Engineer: The target is an adenylate/guanylate cyclase domain-containing protein.

Target sequence: MESRYQLCQRYLSPAVIERLPEDPHELKLGGQRQEITSLFADIRGFGDFSQQHDPETLVEVLNQYLAVGAEAVLAEEGTLDKFMGDAVVAFFNAPLPQADHVLRAVRAALKIREGVALLHERLPPAHRLAYGVGISIGDAVVGNVGTAKQMDYTAIGPSVNLARRLQEAAGPGQILLAQEAYQRVRERVEARPLPPMKVKGFSEPITVYELLGLR

Starting nanobody sequence: AVQLQASGGGFVQPGGSLRLSCAASGFTGGNFMMGWFRQAPGKEREFVSAIWWILGTAYYADSVKGRFTISRDNSKNTVYLQMNSLRAEDTATYYCAALPVVGIIFSENYNYWGQGTQVTVSS

Computed backbone of the complex, before any changes:
């Protein structure tokens, strides 16, 4: 748990950090185009929850759910891109390649659901919230983005936006897969198709699957 | 305030086993990471193993993978390090630590440390 790469890497598992270059400047600025799996998880109903509780309670509760999200992603050796308020943003297959990156994202999403259930056992009913999750695969530009004084290791691309849109459509506890992600893992998961979904930025409705579990 | 009490060190022959314990108090809830570091005389402190509290995700340094097992007991707020197949190079003072990783990117300044416990592996 040493803080090598701390400014750009505190969102990586210890195993991944151990395999990165000693000098973080050896990581390419401006990013590389590569296939990744993107995962977005967002707490459903947090807006209403935030209106009903004082700020100290909000921070305590939010941090518990974000920590479950972080653990789940890091347990599958994923990369935490960022927290966006009450959302966890992550991707897989970068910075280190992972042949099974879609399956890793699926397992992370299921761990989020499991971790939330465990967390609920320690929370009063009024603090029991749930994530909605979206997963997509596709090419993205991955790397350090920003200015020389403030760099973020992140991913940019249409598939990243698709994962976010699926997450926005997901209900509490629901995990949605883009069609291409489902196809990569269809023999490893139990999932069901949903009615074709209109998604902002796509001219035609797209096929989406609800993840139910592992086979 | 978080307080950590490490115990279980001692003298052991090569190939032997020891079990370290770290009892924690003062946690306010949430998910956090607890773990073990070690320091031999004249060397820098190095990571050994850690475990997240909620899902029980465990991490190991390469030098101890397959020989050491970390676990936790939620009812006793205690983390354990089972050390098997011990070698002379495992000789060190072992420190228990807690990382309050709630809000993980903003909590990096908090490291709580217990007193060390000596592990000596010698014929």
């Amino acid at each position: 748990m040493e803080s090598r790469y701390q400014l750009c890497q505190r969102y990586l598992s210890p195993a991944v950090i151990e395999r990165l270059p000693e000098d973080p400047h050896e990581l390419k600025l401006g990013g590389q185009r590569q296939e990744i799996t993107s995962l977005f998880a967002d707490i459903r109903g947090f807006g209403d929850f935030s209106q009903q509780h004082d700020p100290e309670t909000l921070v305590e509760v939010l941090n518990q759910y974000l920590a479950v999200g972080a653990e789940a992603v890091l347990a599958e050796e994923g990369t935490l891109d960022k927290f966006m308020g009450d959302a966890v943003v992550a991707f897989f297959n970068a910075p280190l390649p992972q042949a099974d990156h879609v399956l890793r994202a699926v397992r992370a999403a299921l761990k989020i659901r499991e971790g939330v259930a465990l967390l609920h056992e320690r929370l009063p009913p009024a603090h029991r919230l749930a994530y909605g999750v979206g997963i997509s695969i596709g090419d993205a530009v991955v790397g350090n983005v920003g200015t020389a004084k403030q760099m973020d290791y992140t991913a940019i691309g249409p598939s990243v936006n698709l994962a976010r849109r699926l997450q926005e459509a997901a209900g509490p506890g629901q995990i949605l897969l883009a069609q291409e992600a489902y196809q990569r893992v269809r023999e490893r998961v139990e999932a069901r198709p949903l009615p074709p979904m209109k998604v902002k930025g796509f001219s035609e409705p797209i096929t989406v699957y609800e993840l139910l579990g592992l086979r | 305030a978080v307080q950590l009490q490490a115990s279980g060190g001692g003298f052991v022959q090569p190939g032997g086993s020891l079990r370290l314990s770290c009892a924690a108090s003062g946690f306010t809830g949430g998910n956090f990471m607890m773990g073990w570091f070690r320091q031999a005389p004249g060397k820098e402190r190095e990571f050994v193993s850690a475990i997240w509290w909620i899902l029980g995700t465990a991490y190991y340094a390469d030098s101890v993978k397959g020989r050491f097992t970390i676990s936790r007991d939620n009812s006793k707020n205690t983390v354990y390090l089972q050390m098997n197949s011990l070698r002379a190079e495992d000789t060190a003072t072992y420190y228990c630590a807690a990382l309050p990783v709630v809000g993980i990117i903003f909590s990096e300044n908090y490291n709580y440390w217990g007193q060390g416990t000596q592990v000596t592996v010698s014929s």

Analyst: All structures and binding effects here are model predictions, so experiments might show something different.

Engineer: Rate V102->T in the binder's CDR3, numbering sequentially along the chain, as positive, negative or null for affinity.

Analyst: Null, by prediction. V102 only grazes target N63, and threonine makes no lasting contact. Adding a hydroxyl probably matters little while this side chain is so weakly engaged. The starting design remains the baseline.

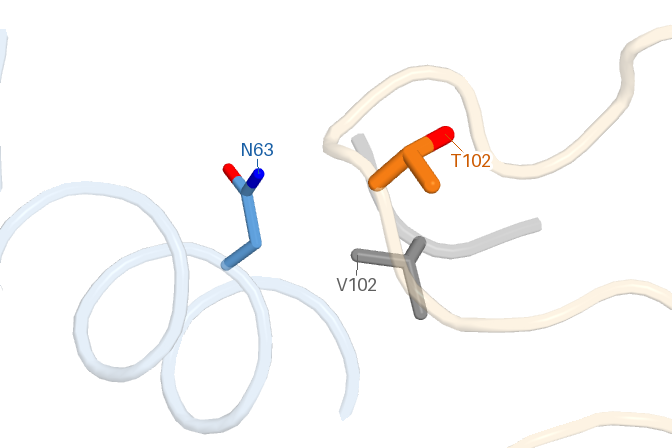
V102->T near target N63, with the old side chain gray, the new one orange and target residues blue. Each close-up shows one of several predicted models, with close polar atoms joined by dashes; some don't hold up in repeat predictions, and the text doesn't count them.

Engineer: Do G29->Y and F32->I in CDR1 leave affinity intact?

Analyst: Predicted affinity actually increases. Neither old residue has a steady contact. Y29 lies against target E60, V61, Q64, L123 and H127, with a hydrogen bond to H127 and a backbone hydrogen bond to R122. I32 meets target N63 and A67. Both add packing, so either could contribute, and both enter the baseline.

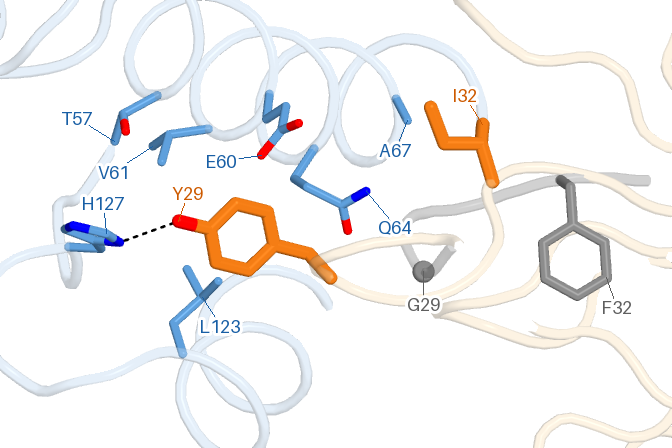
G29->Y and F32->I with target E60, V61, Q64, A67, L123 and H127.

Engineer: Suppose I introduce W52->M and L55->R in CDR2. What happens to binding?

Analyst: Predicted binding decreases sharply. W52 rests on target A67, A70 and E71, while L55 packs against target E71, K111, E114 and G115 and forms a backbone hydrogen bond to E71. The variant has no reliable placement, so blaming the lost ring or the added charge is guesswork. Neither is kept.

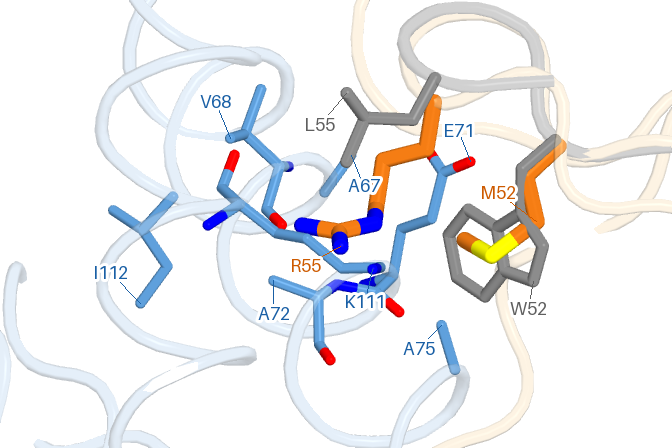
W52->M and L55->R laid onto the earlier pose, with target A67, E71 and K111.

Engineer: If the baseline acquires I32->Y in CDR1 and G103->Y in CDR3, which way does binding move?

Analyst: Downward, in the prediction. Position 32 loses its packing on target N63 and A67, and position 103 its faint contact with target R10. Neither tyrosine finds a steady partner. The pose shifts, with binder V101 replacing W52 against target A67, perhaps to accommodate the extra bulk. The baseline stands.

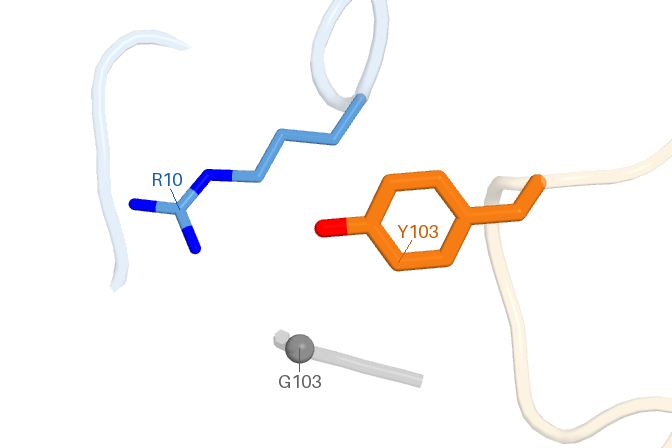
G103->Y near target R10, with the old binder laid onto the new pose.

Engineer: What happens when the binder carries I54->R in CDR2 and I105->A in CDR3?

Analyst: Binding is expected to deteriorate badly, and no dependable pose emerges. I54 occupies a nonpolar patch of target V68, G115, L118 and L119, whereas I105 has no steady contact. Putting a charge in that patch is the likelier cause, though the trial doesn't isolate it. Both are dropped.

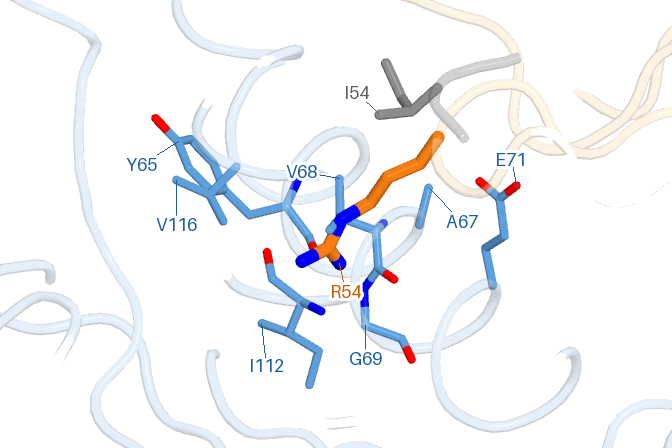
I54->R laid onto the earlier pose, with target V68, I112 and V116.

Engineer: How do you rate P100->N in CDR3: positive, negative or null?

Analyst: Strongly positive for predicted affinity. Proline has no steady contact, and asparagine merely brushes target N63, which hardly explains the gain. Elsewhere, binder G30 gains a backbone hydrogen bond to target Q64, and binder V102 now packs against target A70. Removing proline's backbone constraint may let the loops settle better. N100 joins the baseline.

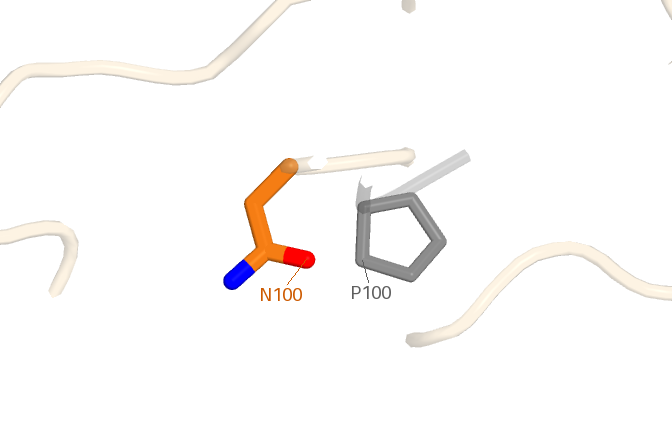
P100->N, with no target residue close enough to be drawn.

Engineer: Does G56->R in CDR2 leave affinity intact?

Analyst: No, predicted affinity drops. G56 makes a backbone hydrogen bond to target E71. Arginine scarcely reaches that glutamate despite its complementary charge, and the binder adopts a different pose. The loop may need glycine's small size or backbone freedom, and G56 stays.

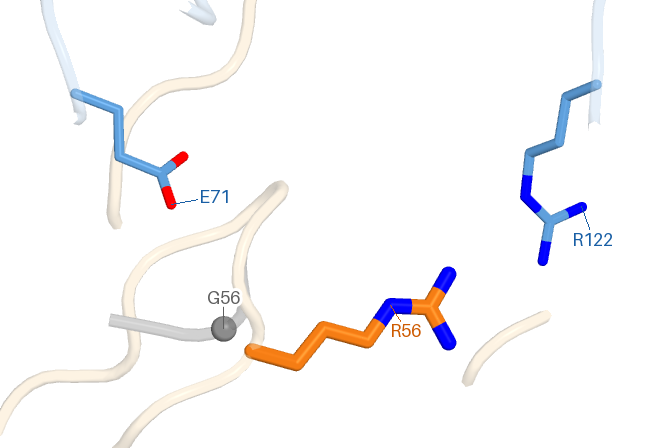
G56->R with target E71 and R122.

Engineer: Say I introduce L55->P in CDR2 and E108->R in CDR3. What does binding do?

Analyst: It falls steeply in the model, leaving no trustworthy pose. E108 has no steady contact, whereas L55 both packs and hydrogen-bonds to target E71. Proline lacks a backbone NH and could disrupt that arrangement, although the charge reversal may also contribute. Neither carries forward.

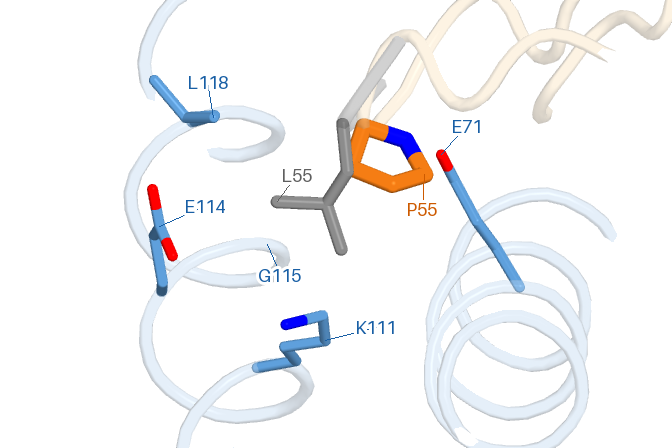
L55->P laid onto the earlier pose, with target E71, K111, E114 and G115.

Engineer: Were the baseline to acquire G56->M and Y59->W in CDR2, where would binding go?

Analyst: Far downward, as computed. M56 keeps the backbone bond to target E71, and W59 adds target L74 to tyrosine's contact with P14. Binder W52 and W53 also gain packing. However, binder Y29 loses its packing on target V61 and H127, and binder G30 its bond to target Q64. The CDR2 gains seem to come at CDR1's expense, and the baseline holds.

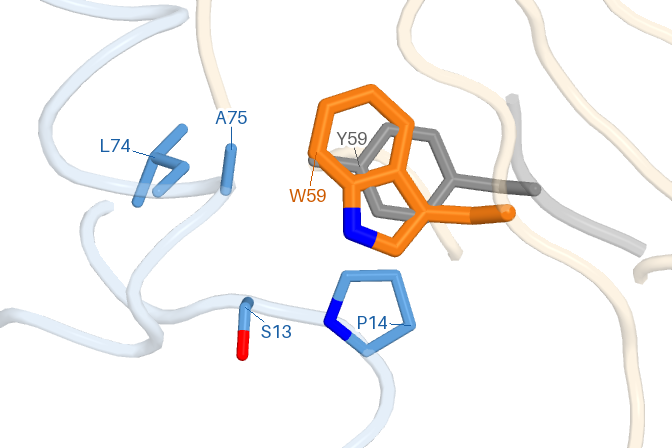
Y59->W with target S13, P14, L74 and A75.

Engineer: What happens to binding with L55->Y and G56->E?

Analyst: Modelled binding deteriorates greatly. Y55 keeps the backbone bond to target E71 and adds a hydrogen bond to the backbone of target K111. E56 loses glycine's bond to E71 and may be repelled by its like charge. The pose shifts, and although binder V101 gains target F83, the same Y29 and G30 contacts disappear. Both substitutions are dropped.

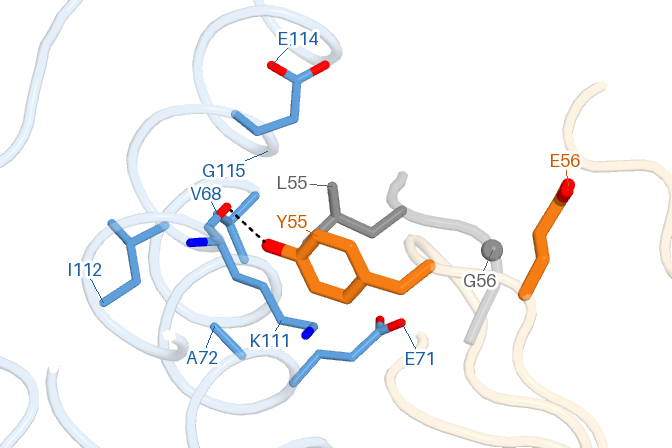
L55->Y and G56->E with target E71, A72, K111 and G115.

Engineer: Rate W52->F alone for affinity.

Analyst: Null, the model suggests. Phenylalanine keeps target E71 and trades A67 and A70 for L74. A smaller aromatic ring apparently serves about as well, and the baseline retains W52.

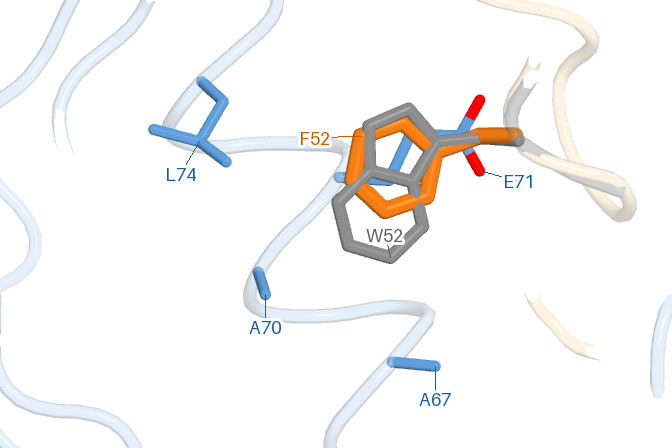
W52->F with target A67, A70, E71 and L74.

Engineer: Is affinity intact after W52->Y and V102->L?

Analyst: No, computed affinity drops, and the pose changes. Y52 meets target E71, L74 and A75, leaving A67 and A70. V102 by now nestles against target L66, A67, A70 and F83, and leucine loses all of that. This patch may suit compact valine, but tyrosine could also drive the rearrangement. Neither is adopted.

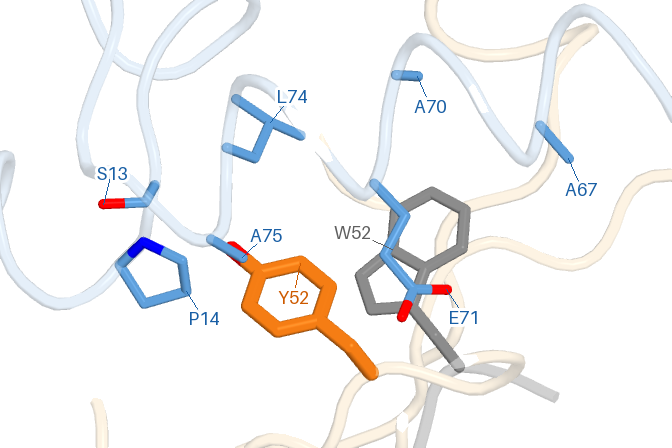
W52->Y with target A67, A70, E71, L74 and A75.

Engineer: If I introduce I32->H and L55->Y, what happens to binding?

Analyst: A large decrease is predicted, with no reliable pose to inspect. Both swap aliphatic side chains for more polar rings, which might disturb I32's fit on target N63 and A67 and L55's between target E71 and G115. The baseline is unchanged.

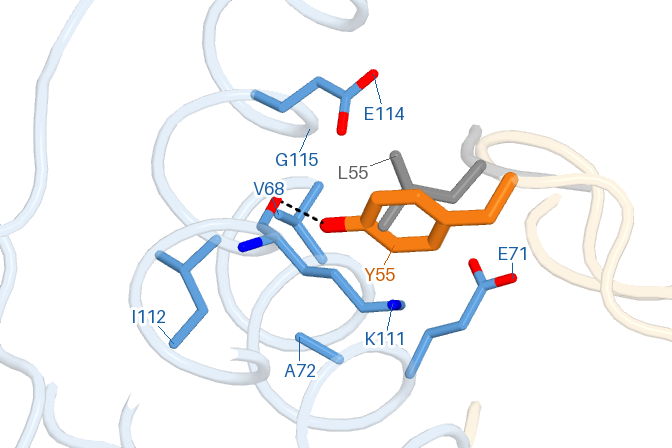
L55->Y with target E71, K111, E114 and G115.

Engineer: Imagine the baseline acquires N31->P in CDR1 and I104->N in CDR3. Which way does binding move?

Analyst: Upward, by prediction. Position 31 gives up a backbone hydrogen bond to target R122 for a glancing touch, and position 104 moves from target R10 to Q9. These contacts don't readily explain the gain. Proline might steady CDR1, or asparagine might suit the polar surroundings. Both join the baseline.

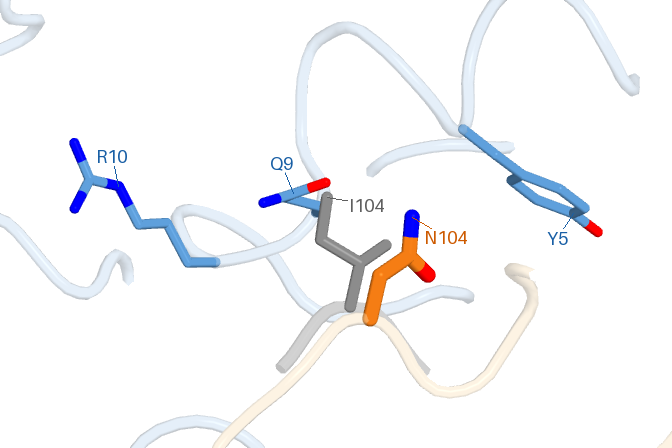
I104->N with target Y5, Q9 and R10.

Engineer: What happens when the binder carries W52->F and I54->V?

Analyst: Binding is expected to stay level. F52 again meets target E71 and L74. V54 keeps target V68, G115 and L118 but loses L119, and binder N104 loses target Q9. Smaller hydrophobic residues seem tolerated here without offering an advantage, so the baseline stays.

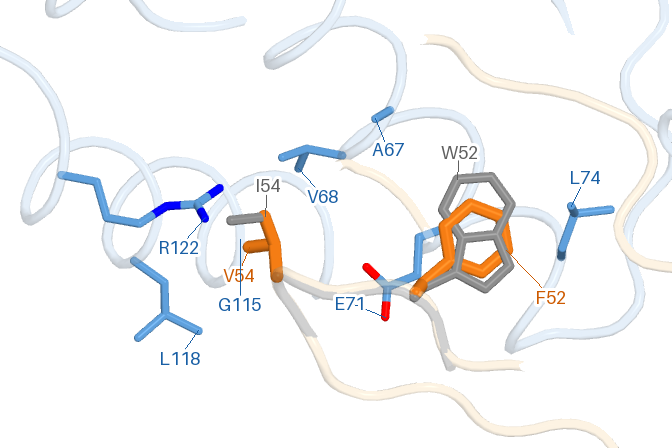
W52->F and I54->V with target V68, E71, L74, G115 and L118.

Engineer: Is L55->Y with F106->W in CDR3 positive, negative or null?

Analyst: Negative, as modelled. Y55 adds hydrogen bonds to the backbone of target K111 and G115 but loses leucine's contact with target A72. W106 keeps target P14 but loses phenylalanine's contact with target Y5. The extra bonds may not repay the lost packing. Neither is kept.

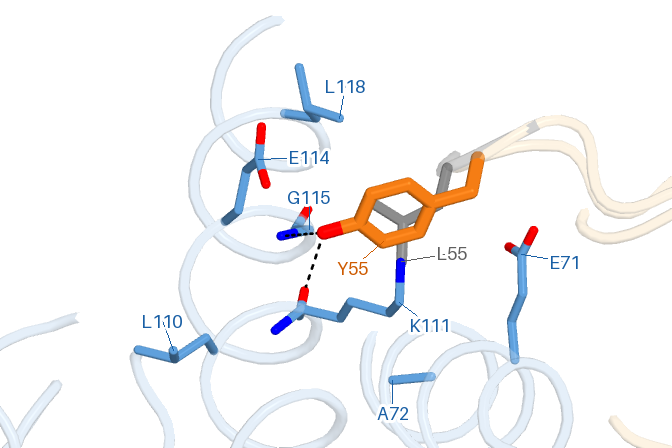
L55->Y with target E71, A72, K111 and G115.

Engineer: Do L55->K and F106->Y leave affinity intact?

Analyst: No, predicted affinity drops severely, and the binder has no convincing placement. Lysine may be costly to bury in leucine's place, even near target E71 and E114. Its effect can't be separated from adding a hydroxyl beside target Y5 and P14. The baseline takes neither.

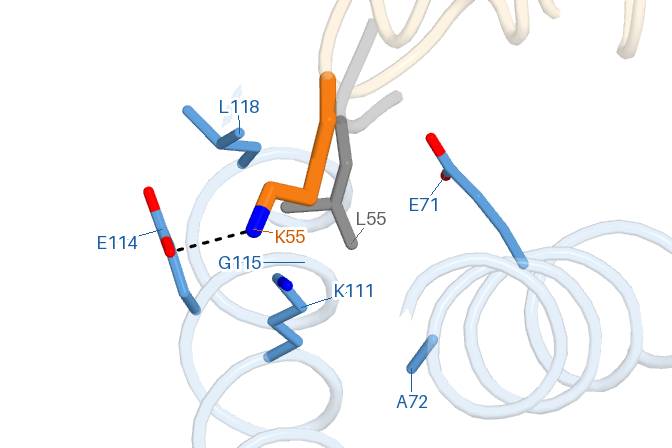
L55->K with target E71, K111, E114 and G115.

Engineer: Which design is best overall?

Analyst: The one carrying G29->Y, N31->P, F32->I, P100->N and I104->N. It is predicted to bind far better than the start, with a confidently modelled interface.

Its sequence: AVQLQASGGGFVQPGGSLRLSCAASGFTYGPIMMGWFRQAPGKEREFVSAIWWILGTAYYADSVKGRFTISRDNSKNTVYLQMNSLRAEDTATYYCAALNVVGNIFSENYNYWGQGTQVTVSS

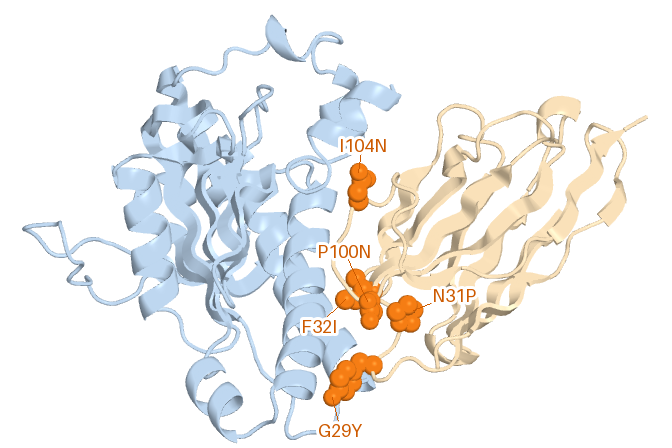
The whole final complex, with the target pale blue, the binder pale orange and side chains that differ from the start as orange spheres.

Engineer: What does this target want from a binder?

Analyst: The predictions favor a CDR2 that holds target E71 through backbone hydrogen bonds from binder L55, G56 and T57. Around that, they favor tryptophan or phenylalanine at 52, isoleucine or valine at 54, leucine at 55 and glycine at 56.

In CDR1, they favor tyrosine at 29 together with isoleucine at 32, covering the helical surface around target Q64. In CDR3, they prefer asparagine to proline at 100, with compact V102 against target A67, A70 and F83, and aromatic F106 against target Y5 and P14. Binder P31 and N104 are supported only as a pair.

They argue against charges at 54 or 55, proline or tyrosine at 55, larger residues at 56 and rings at 32, though most of that evidence comes from paired substitutions. They also caution against adding contacts in one loop at the cost of another loop's fit.